# A nanobody interface with a Bacillaceae glutaredoxin domain-containing protein

## The starting design

The starting design was a nanobody (VHH) of 117 residues that sat against a glutaredoxin domain-containing protein from Bacillaceae, using all three CDRs and part of its framework. All structures, and the effects of every sequence change, were computed rather than measured.

Target sequence: MKKNYGVTVFTMPHCPACINLKKWLIKENITFTEKDIIKDLKAQKEFEDLSLKYTPTIFIENGEETHKFIGAPIKELEKILLSESSSK

Starting nanobody sequence: QVQLQESGGGLVQPGGSLRLSCAASGSINSNTYVGWYRQAPGKQREPVAISLSPSSNYYAEPVKGRFTISRDNAQNKVYLQMNSLKPEDTAVYYCWLFDRRTMKFSWGQGTQVTVSS

Predicted complex (target, then binder):
């Protein structure tokens, strides 16, 4: 059974890693909220308030845990987002 | 944290041109995104043109082909050349800077551009 995560991605234009990450999320049918820090002033303020230093920055939340990732670490994201508690 | 001072706004007829200038108190270099946003009455502030690097610029679709952003890193200035102005370009134009080293945003006070016959 897949875990039910909320995924938020801080991005900006002309960001190859942001593009690569979004492509992977779409391919895996993972719903996410994109927060473009250049085009969305609320996202810009939030980015600043959280003292974030990179795009993409990814937050994954499930009500119990919050995971933060920088860049597009696909293997790490797979472990959290595509990992299911199932017998092999 | 960088202080930004705009100049060059004013009243111009449709089809006319204006050049906005912005002086920055801090360095504009390869770690700096710098550009222009605008806010028309009753609308949200929106990006217009942003210099992401010396060779990479972003332009909002309504201004492509009419506006040109440029930067002068040696003088810590950024410019917006606005040609073929239309009434819908009427807005307060804000200089904006993002310093990638500190991850801080800075805003100017804005300069009014009015395009009217």
């Amino acid at each position: 059974m897949k875990k039910n995560y909320g995924v938020t991605v801080f991005t900006m234009p002309h960001c190859p890693a942001c593009i690569n990450l979004k492509k992977w999320l779409i391919k895996e049918n993972i719903t996410f909220t994109e927060k473009d820090i250049i085009k969305d002033l609320k996202a810009q303020k939030e980015f600043e308030d959280l003292s974030l230093k990179y795009t993409p920055t990814i937050f994954i939340e499930n009500g119990e845990e919050t995971h933060k990732f920088i860049g597009a670490p696909i293997k790490e994201l797979e472990k959290i987002l595509l990992s299911e508690s199932s017998s092999k | 944290q960088v202080q930004l001072q705009e100049s060059g706004g004013g009243l111009v007829q449709p089809g006319g041109s204006l050049r906005l200038s912005c002086a920055a108190s801090g360095s504009i270099n390869s770690n700096t995104y710098v550009g222009w946003y605008r806010q028309a009455p009753g609308k949200q502030r929106e990006p217009v043109a942003i210099s992401l690097s010396p060779s990479s610029n972003y332009y909002a679709e309504p201004v492509k082909g009419r506006f040109t952003i440029s930067r002068d890193n040696a003088q810590n200035k950024v410019y917006l050349q606005m040609n073929s102005l239309k009434p819908e370009d009427t807005a307060v134009y804000y200089c904006w800077l993002f310093d990638r080293r500190t991850m801080k945003f800075s805003w100017g006070q804005g300069t009014q551009v009015t395009v009217s016959s």

Residues are numbered sequentially along each chain, not by an antibody scheme. In CDR1, Y33 lay against target M12 and I38. In CDR2, L52 and S56 met target H14, and Y58 rested on target K39. CDR3 residues W96, F98, M103 and F105 covered target I37, I38 and the helical face bearing Q44, F47 and E48. Framework residues Y37, R45 and W107 gathered around target L41.

Each design was made from the baseline, the best design up to that point, and compared with it.

## The target's loops around H14 and I38

The Y33F/I50L/F98D variant was predicted to interact far more weakly than the starting design, and no reliable pose emerged. Y33 had contacted target M12 and I38, I50 had grazed target I38, and F98 had rested on target I37. Placing a carboxylate among these nonpolar side chains may have been costly, but the three effects could not be separated.

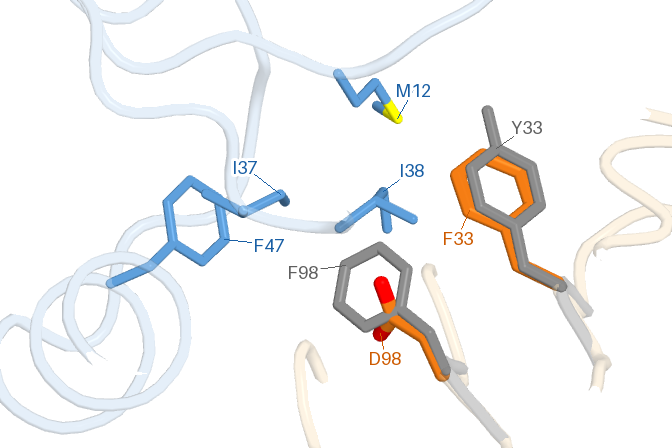
Y33F and F98D laid onto the earlier pose near target M12, I37 and I38, with old side chains gray, new ones orange and target residues blue. Throughout, dashed lines are the polar contacts of just the one model drawn; the description keeps to bonds found in a majority of the models.

With L52Y in CDR2, the modelled complex strengthened. Leucine had reached only target H14, whereas tyrosine covered both P13 and H14, plausibly because a broad aromatic face suits the rings of proline and histidine. Contact with target M12 also passed from Y33 to F98. This design became the baseline.

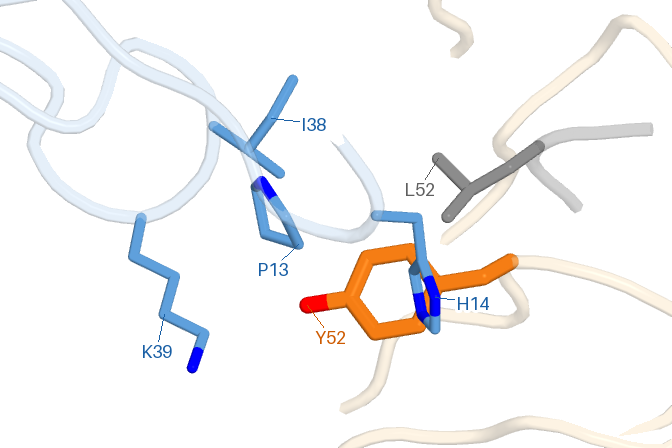
L52Y with target P13, H14, I38 and K39.

Under Y33W in CDR1, the predicted interface became stronger. Tyrosine had touched target I38 and, in this baseline, hydrogen-bonded to the backbone of target P13. The larger indole spanned target M12, P13, H14 and I38, and F105 also gained contact with I38. This wider packing apparently outweighed the loss of both the tyrosine's hydrogen bond and the one from S56 to target H14. W33 was carried forward.

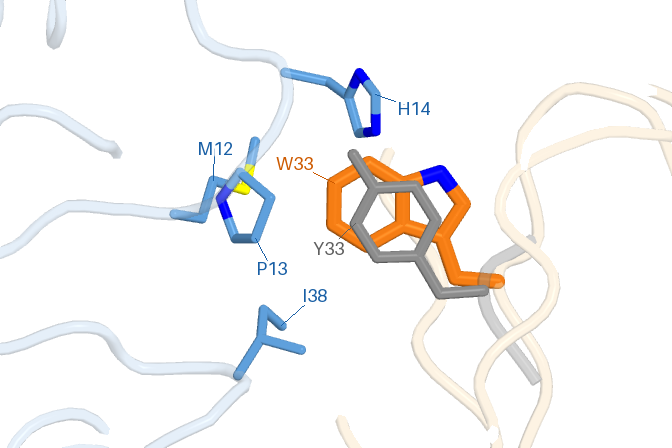
Y33W with target M12, P13, H14 and I38.

## CDR3 and the neighboring CDR2 surface

Carrying F105Y in CDR3, the binder was expected to attach less firmly. Phenylalanine had contacted target I37, I38, Q44 and E48. Tyrosine kept the last two and hydrogen-bonded to the backbone of I37, but no longer packed against either isoleucine. The new bond seemingly did not repay the lost nonpolar contact, and F105 was retained.

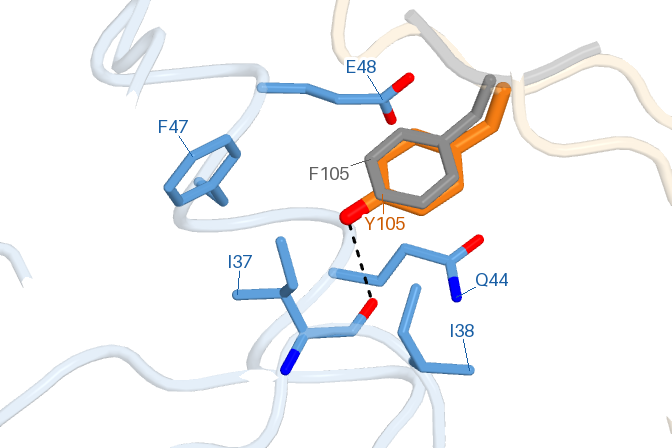
F105Y with target I37, I38, Q44, F47 and E48.

Y58P/F98W/T102Y sharply lowered predicted affinity and left no dependable pose. Y58 had lain along target K39 and F98 against target M12 and I38, while T102 had no consistent contact. Proline may have distorted the backbone, or the larger rings may have crowded CDR3. The baseline was unchanged.

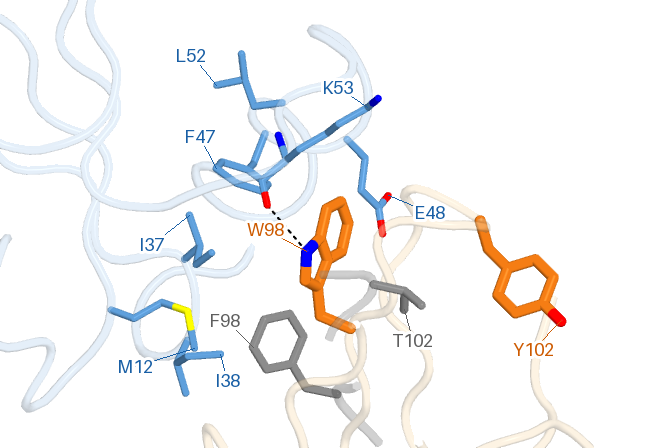
F98W and T102Y with target M12, I37, I38, F47 and K53.

For F98I alone, computed binding deteriorated. Isoleucine only brushed target M12 and I38, which the phenyl ring had covered, and F105 lost its contact with I38. Hydrophobicity without the ring's reach appeared insufficient, so F98 stayed.

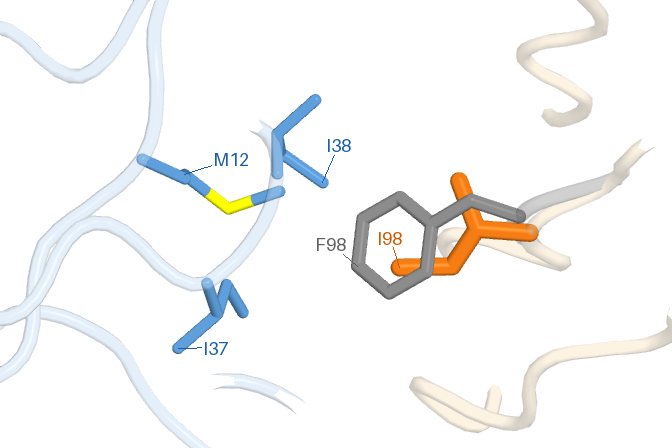
F98I with target M12, I37 and I38.

The Y58F variant kept about the predicted strength of the baseline. Both rings rested on target K39, suggesting that the hydroxyl contributed little. The substitution was not adopted.

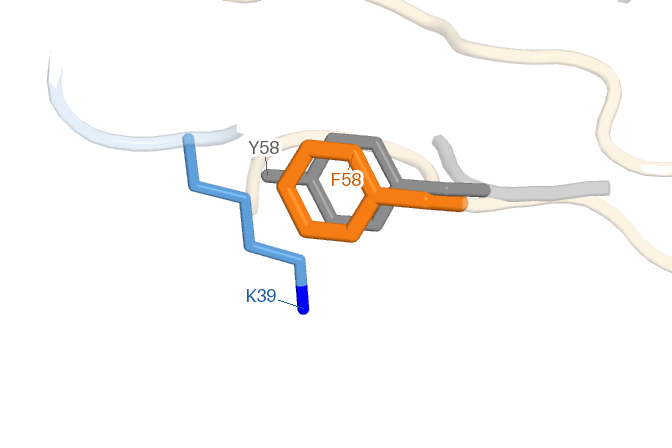
Y58F with target K39.

With W33H/I50K/Y58N, the modelled complex weakened greatly. The pose shifted, and H33 retained only target I38 of the tryptophan's four partners. K50 hydrogen-bonded to the backbone of target I38, while Y37 lost its own bond there. N58 made no lasting contact with target K39, and Y52 left target P13. Reduced packing was a plausible cause, though it could not be assigned to one substitution, and none was kept.

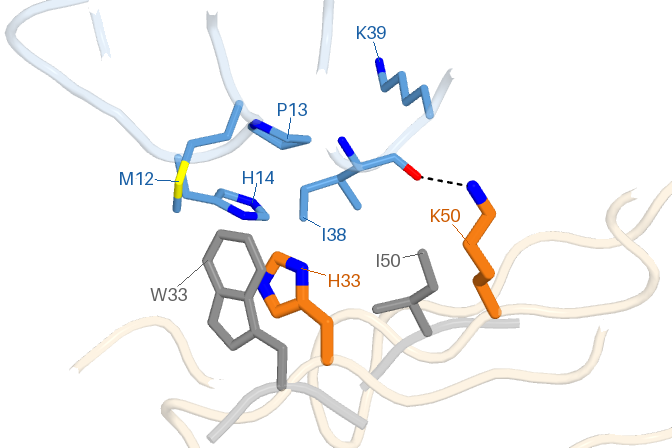
W33H and I50K with target M12, P13, H14, I38 and K39.

Under Y52A, the predicted interface became much weaker. Alanine lost target P13 and scarcely reached H14. R100 gained contact with target M12, but F105 lost target I38. A methyl group apparently could not replace the ring's cover over this loop, and Y52 remained.

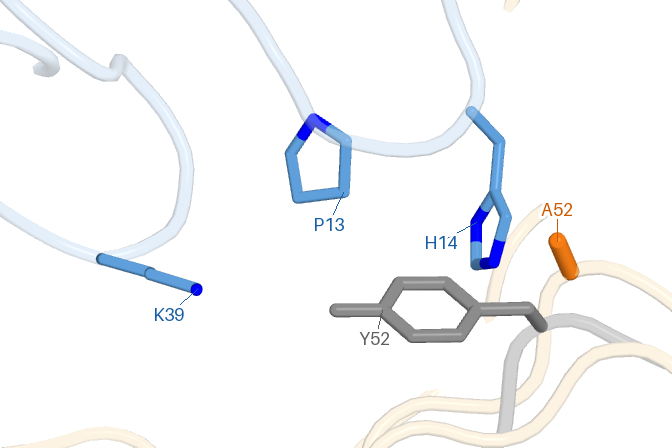
Y52A with target P13, H14 and K39.

Carrying Y58W, the binder was expected to attach about as firmly as the baseline. Tryptophan lay on target K39 just as tyrosine and phenylalanine had, so a larger ring seemed to offer nothing extra. It was not carried forward.

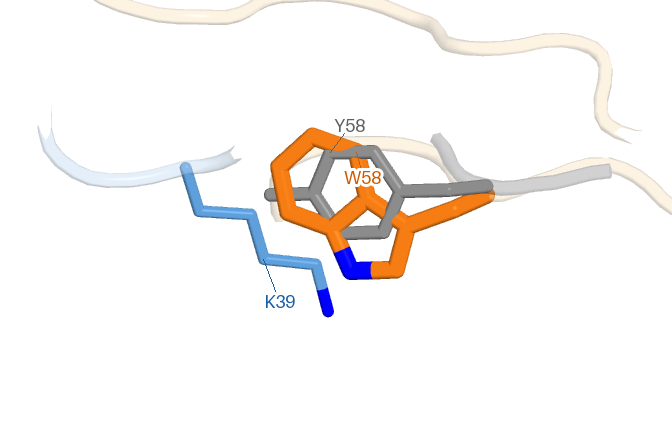
Y58W with target K39.

## The target's lysines and helical face

Y58E/R100L/K104R raised predicted affinity. E58 replaced ring packing with a salt bridge to target K39, and L100 lightly touched target M12, where arginine had made no stable contact. K104 had sat near the like charge of target K53, whereas R104 lay against target E48 and hydrogen-bonded to the backbone of target L52.

Elsewhere, Y37 gained a hydrogen bond to the backbone of target K39 and I50 packed against that lysine, while F105 lost target I37 and E48. Better charge pairing was a reasonable explanation, but no substitution was tested alone. All three entered the new baseline.

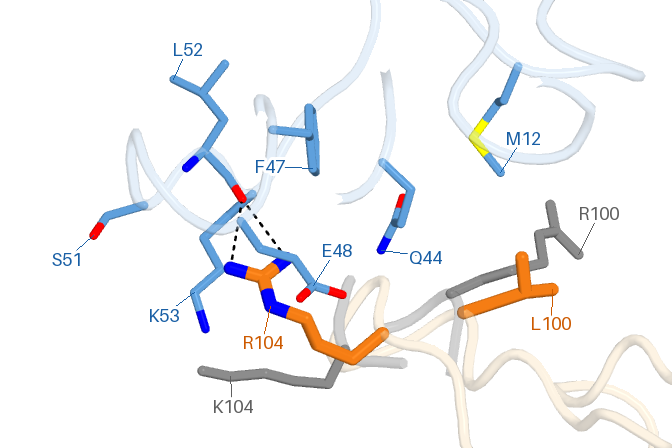
K104R and R100L with target M12, E48, L52 and K53.

For F105Y on this baseline, computed binding deteriorated steeply. Phenylalanine had been seated against target I38 and Q44, and the tyrosine variant had no reliable pose. The penalty exceeded that seen earlier, again suggesting that a hydroxyl fitted poorly here. F105 was retained.

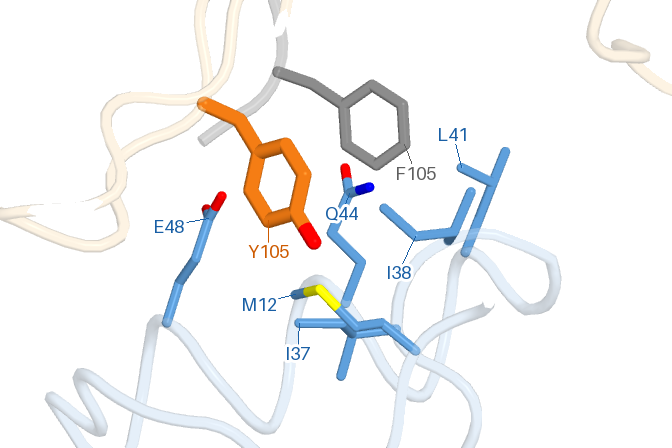
F105Y with target I37, I38, L41, Q44 and E48.

The Y52S/R104E/F105S variant lost much of the baseline's predicted strength. E104 formed a salt bridge with target K53 and S105 hydrogen-bonded to target Q44. However, the R104 contacts disappeared, S105 did not reach target I38, and S52 only grazed target H14. The contacts of Y37 and I50 with target K39 were also lost. The new polar pairs apparently could not offset these losses, and the baseline stood.

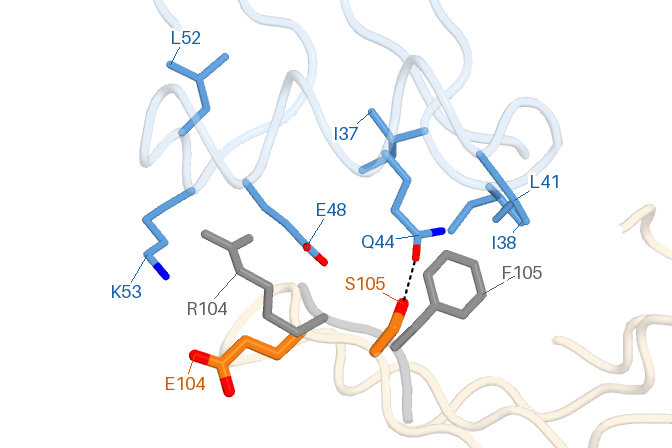
R104E and F105S with target I38, Q44, E48, L52 and K53.

With F98V/M103T/F105L, the modelled complex weakened severely and could not be placed with confidence. The two phenylalanines had together covered target M12, I37, I38 and Q44. M103 had contacted target M12 and F47, with a backbone hydrogen bond to Q44. Shrinking all three probably left this surface underfilled, and the design was set aside.

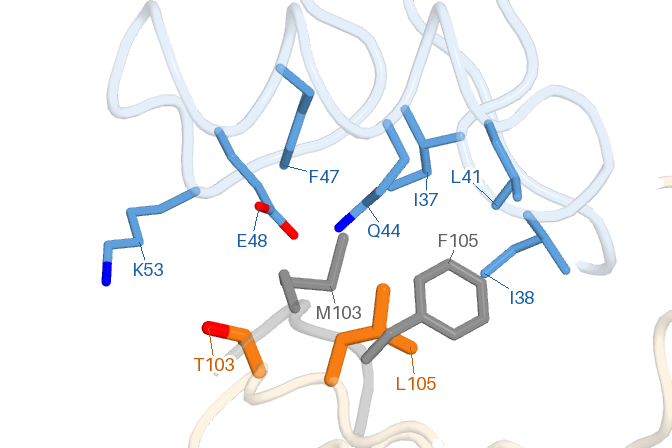
M103T and F105L laid onto the earlier pose near target I38, Q44 and F47.

## The target's loop residues and the binder's aromatic rings

Under Y52S alone, the predicted interface became far weaker, with no trustworthy pose. Serine retained a hydroxyl but lacked the ring that had covered target P13 and H14. As with alanine, too little side-chain surface was the likely problem. Y52 stayed.

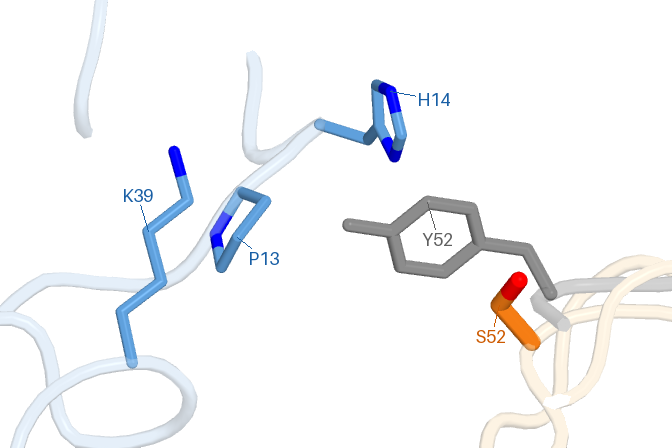
Y52S with target P13, H14 and K39.

Carrying F105L alone, the binder was expected to attach much less firmly, and its pose was uncertain. Leucine is nonpolar, but it lacks the flat ring that had lain against target I38 and Q44. Together with the tyrosine results, this suggested a need for both the shape and the nonpolar edge of phenylalanine, which was kept.

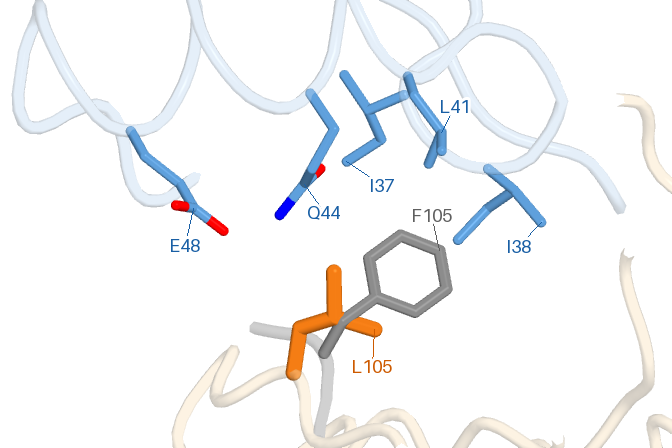
F105L laid onto the earlier pose near target I37, I38, L41 and Q44.

Y52L/F98R/R104F greatly lowered predicted affinity. The binder took a different pose, in which its L52 had no consistent contact. R98 left target M12, I37 and I38 to touch C15 and hydrogen-bond with T55. F104 lay on target K53 and Y54 instead of E48 and L52. These contacts belonged to the altered arrangement and said little about each substitution in the original one. The design was not adopted.

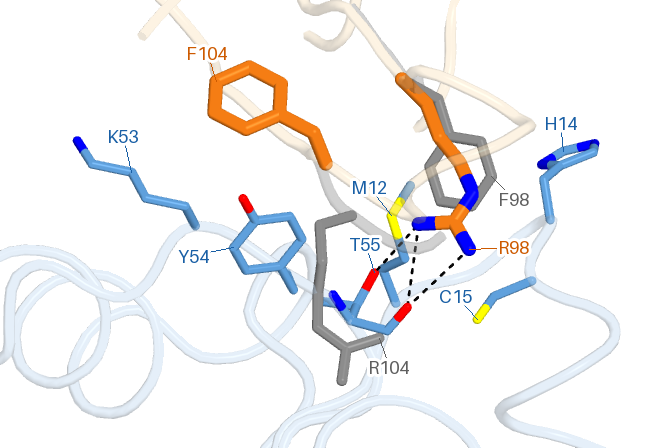
F98R and R104F with target M12, C15, K53, Y54 and T55, the old binder laid onto the new pose.

## The final interface

The best design carried Y33W/L52Y/Y58E/R100L/K104R. Its predicted binding was far better than that of the starting design, and its interface was modelled with confidence.

Final nanobody sequence: QVQLQESGGGLVQPGGSLRLSCAASGSINSNTWVGWYRQAPGKQREPVAISYSPSSNEYAEPVKGRFTISRDNAQNKVYLQMNSLKPEDTAVYYCWLFDLRTMRFSWGQGTQVTVSS

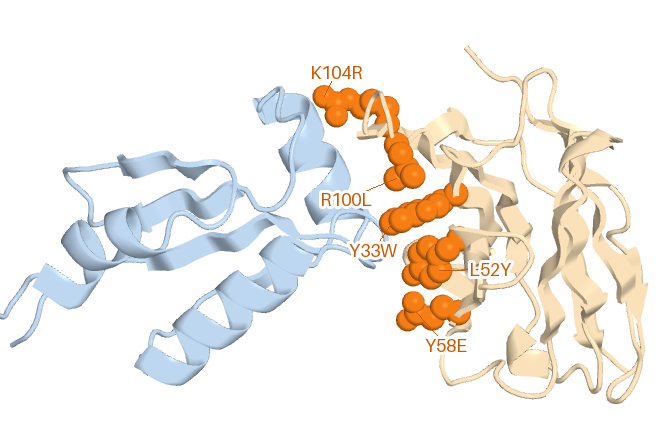
The whole final complex, with the target pale blue, the binder pale orange and side chains that differ from the start as orange spheres.

The predictions favored broad aromatic cover of the target's loops: binder W33 across M12, P13, H14 and I38, and binder Y52 over P13 and H14. They favored phenylalanine at binder position 98, against target M12, I37 and I38, and at 105, against target I38 and Q44. Binder W96 and M103 extended this packing, while Y37, R45 and W107 covered target L41.

Around that core, the predictions favored binder E58 opposite target K39 and binder R104 beside target E48, although these were gained only together with L100. The three aromatic residues tried at position 58 were about equivalent. The changes to avoid, by these predictions, were small side chains at 52, isoleucine at 98, leucine or tyrosine at 105, and new polar contacts made at the expense of packing on target I38.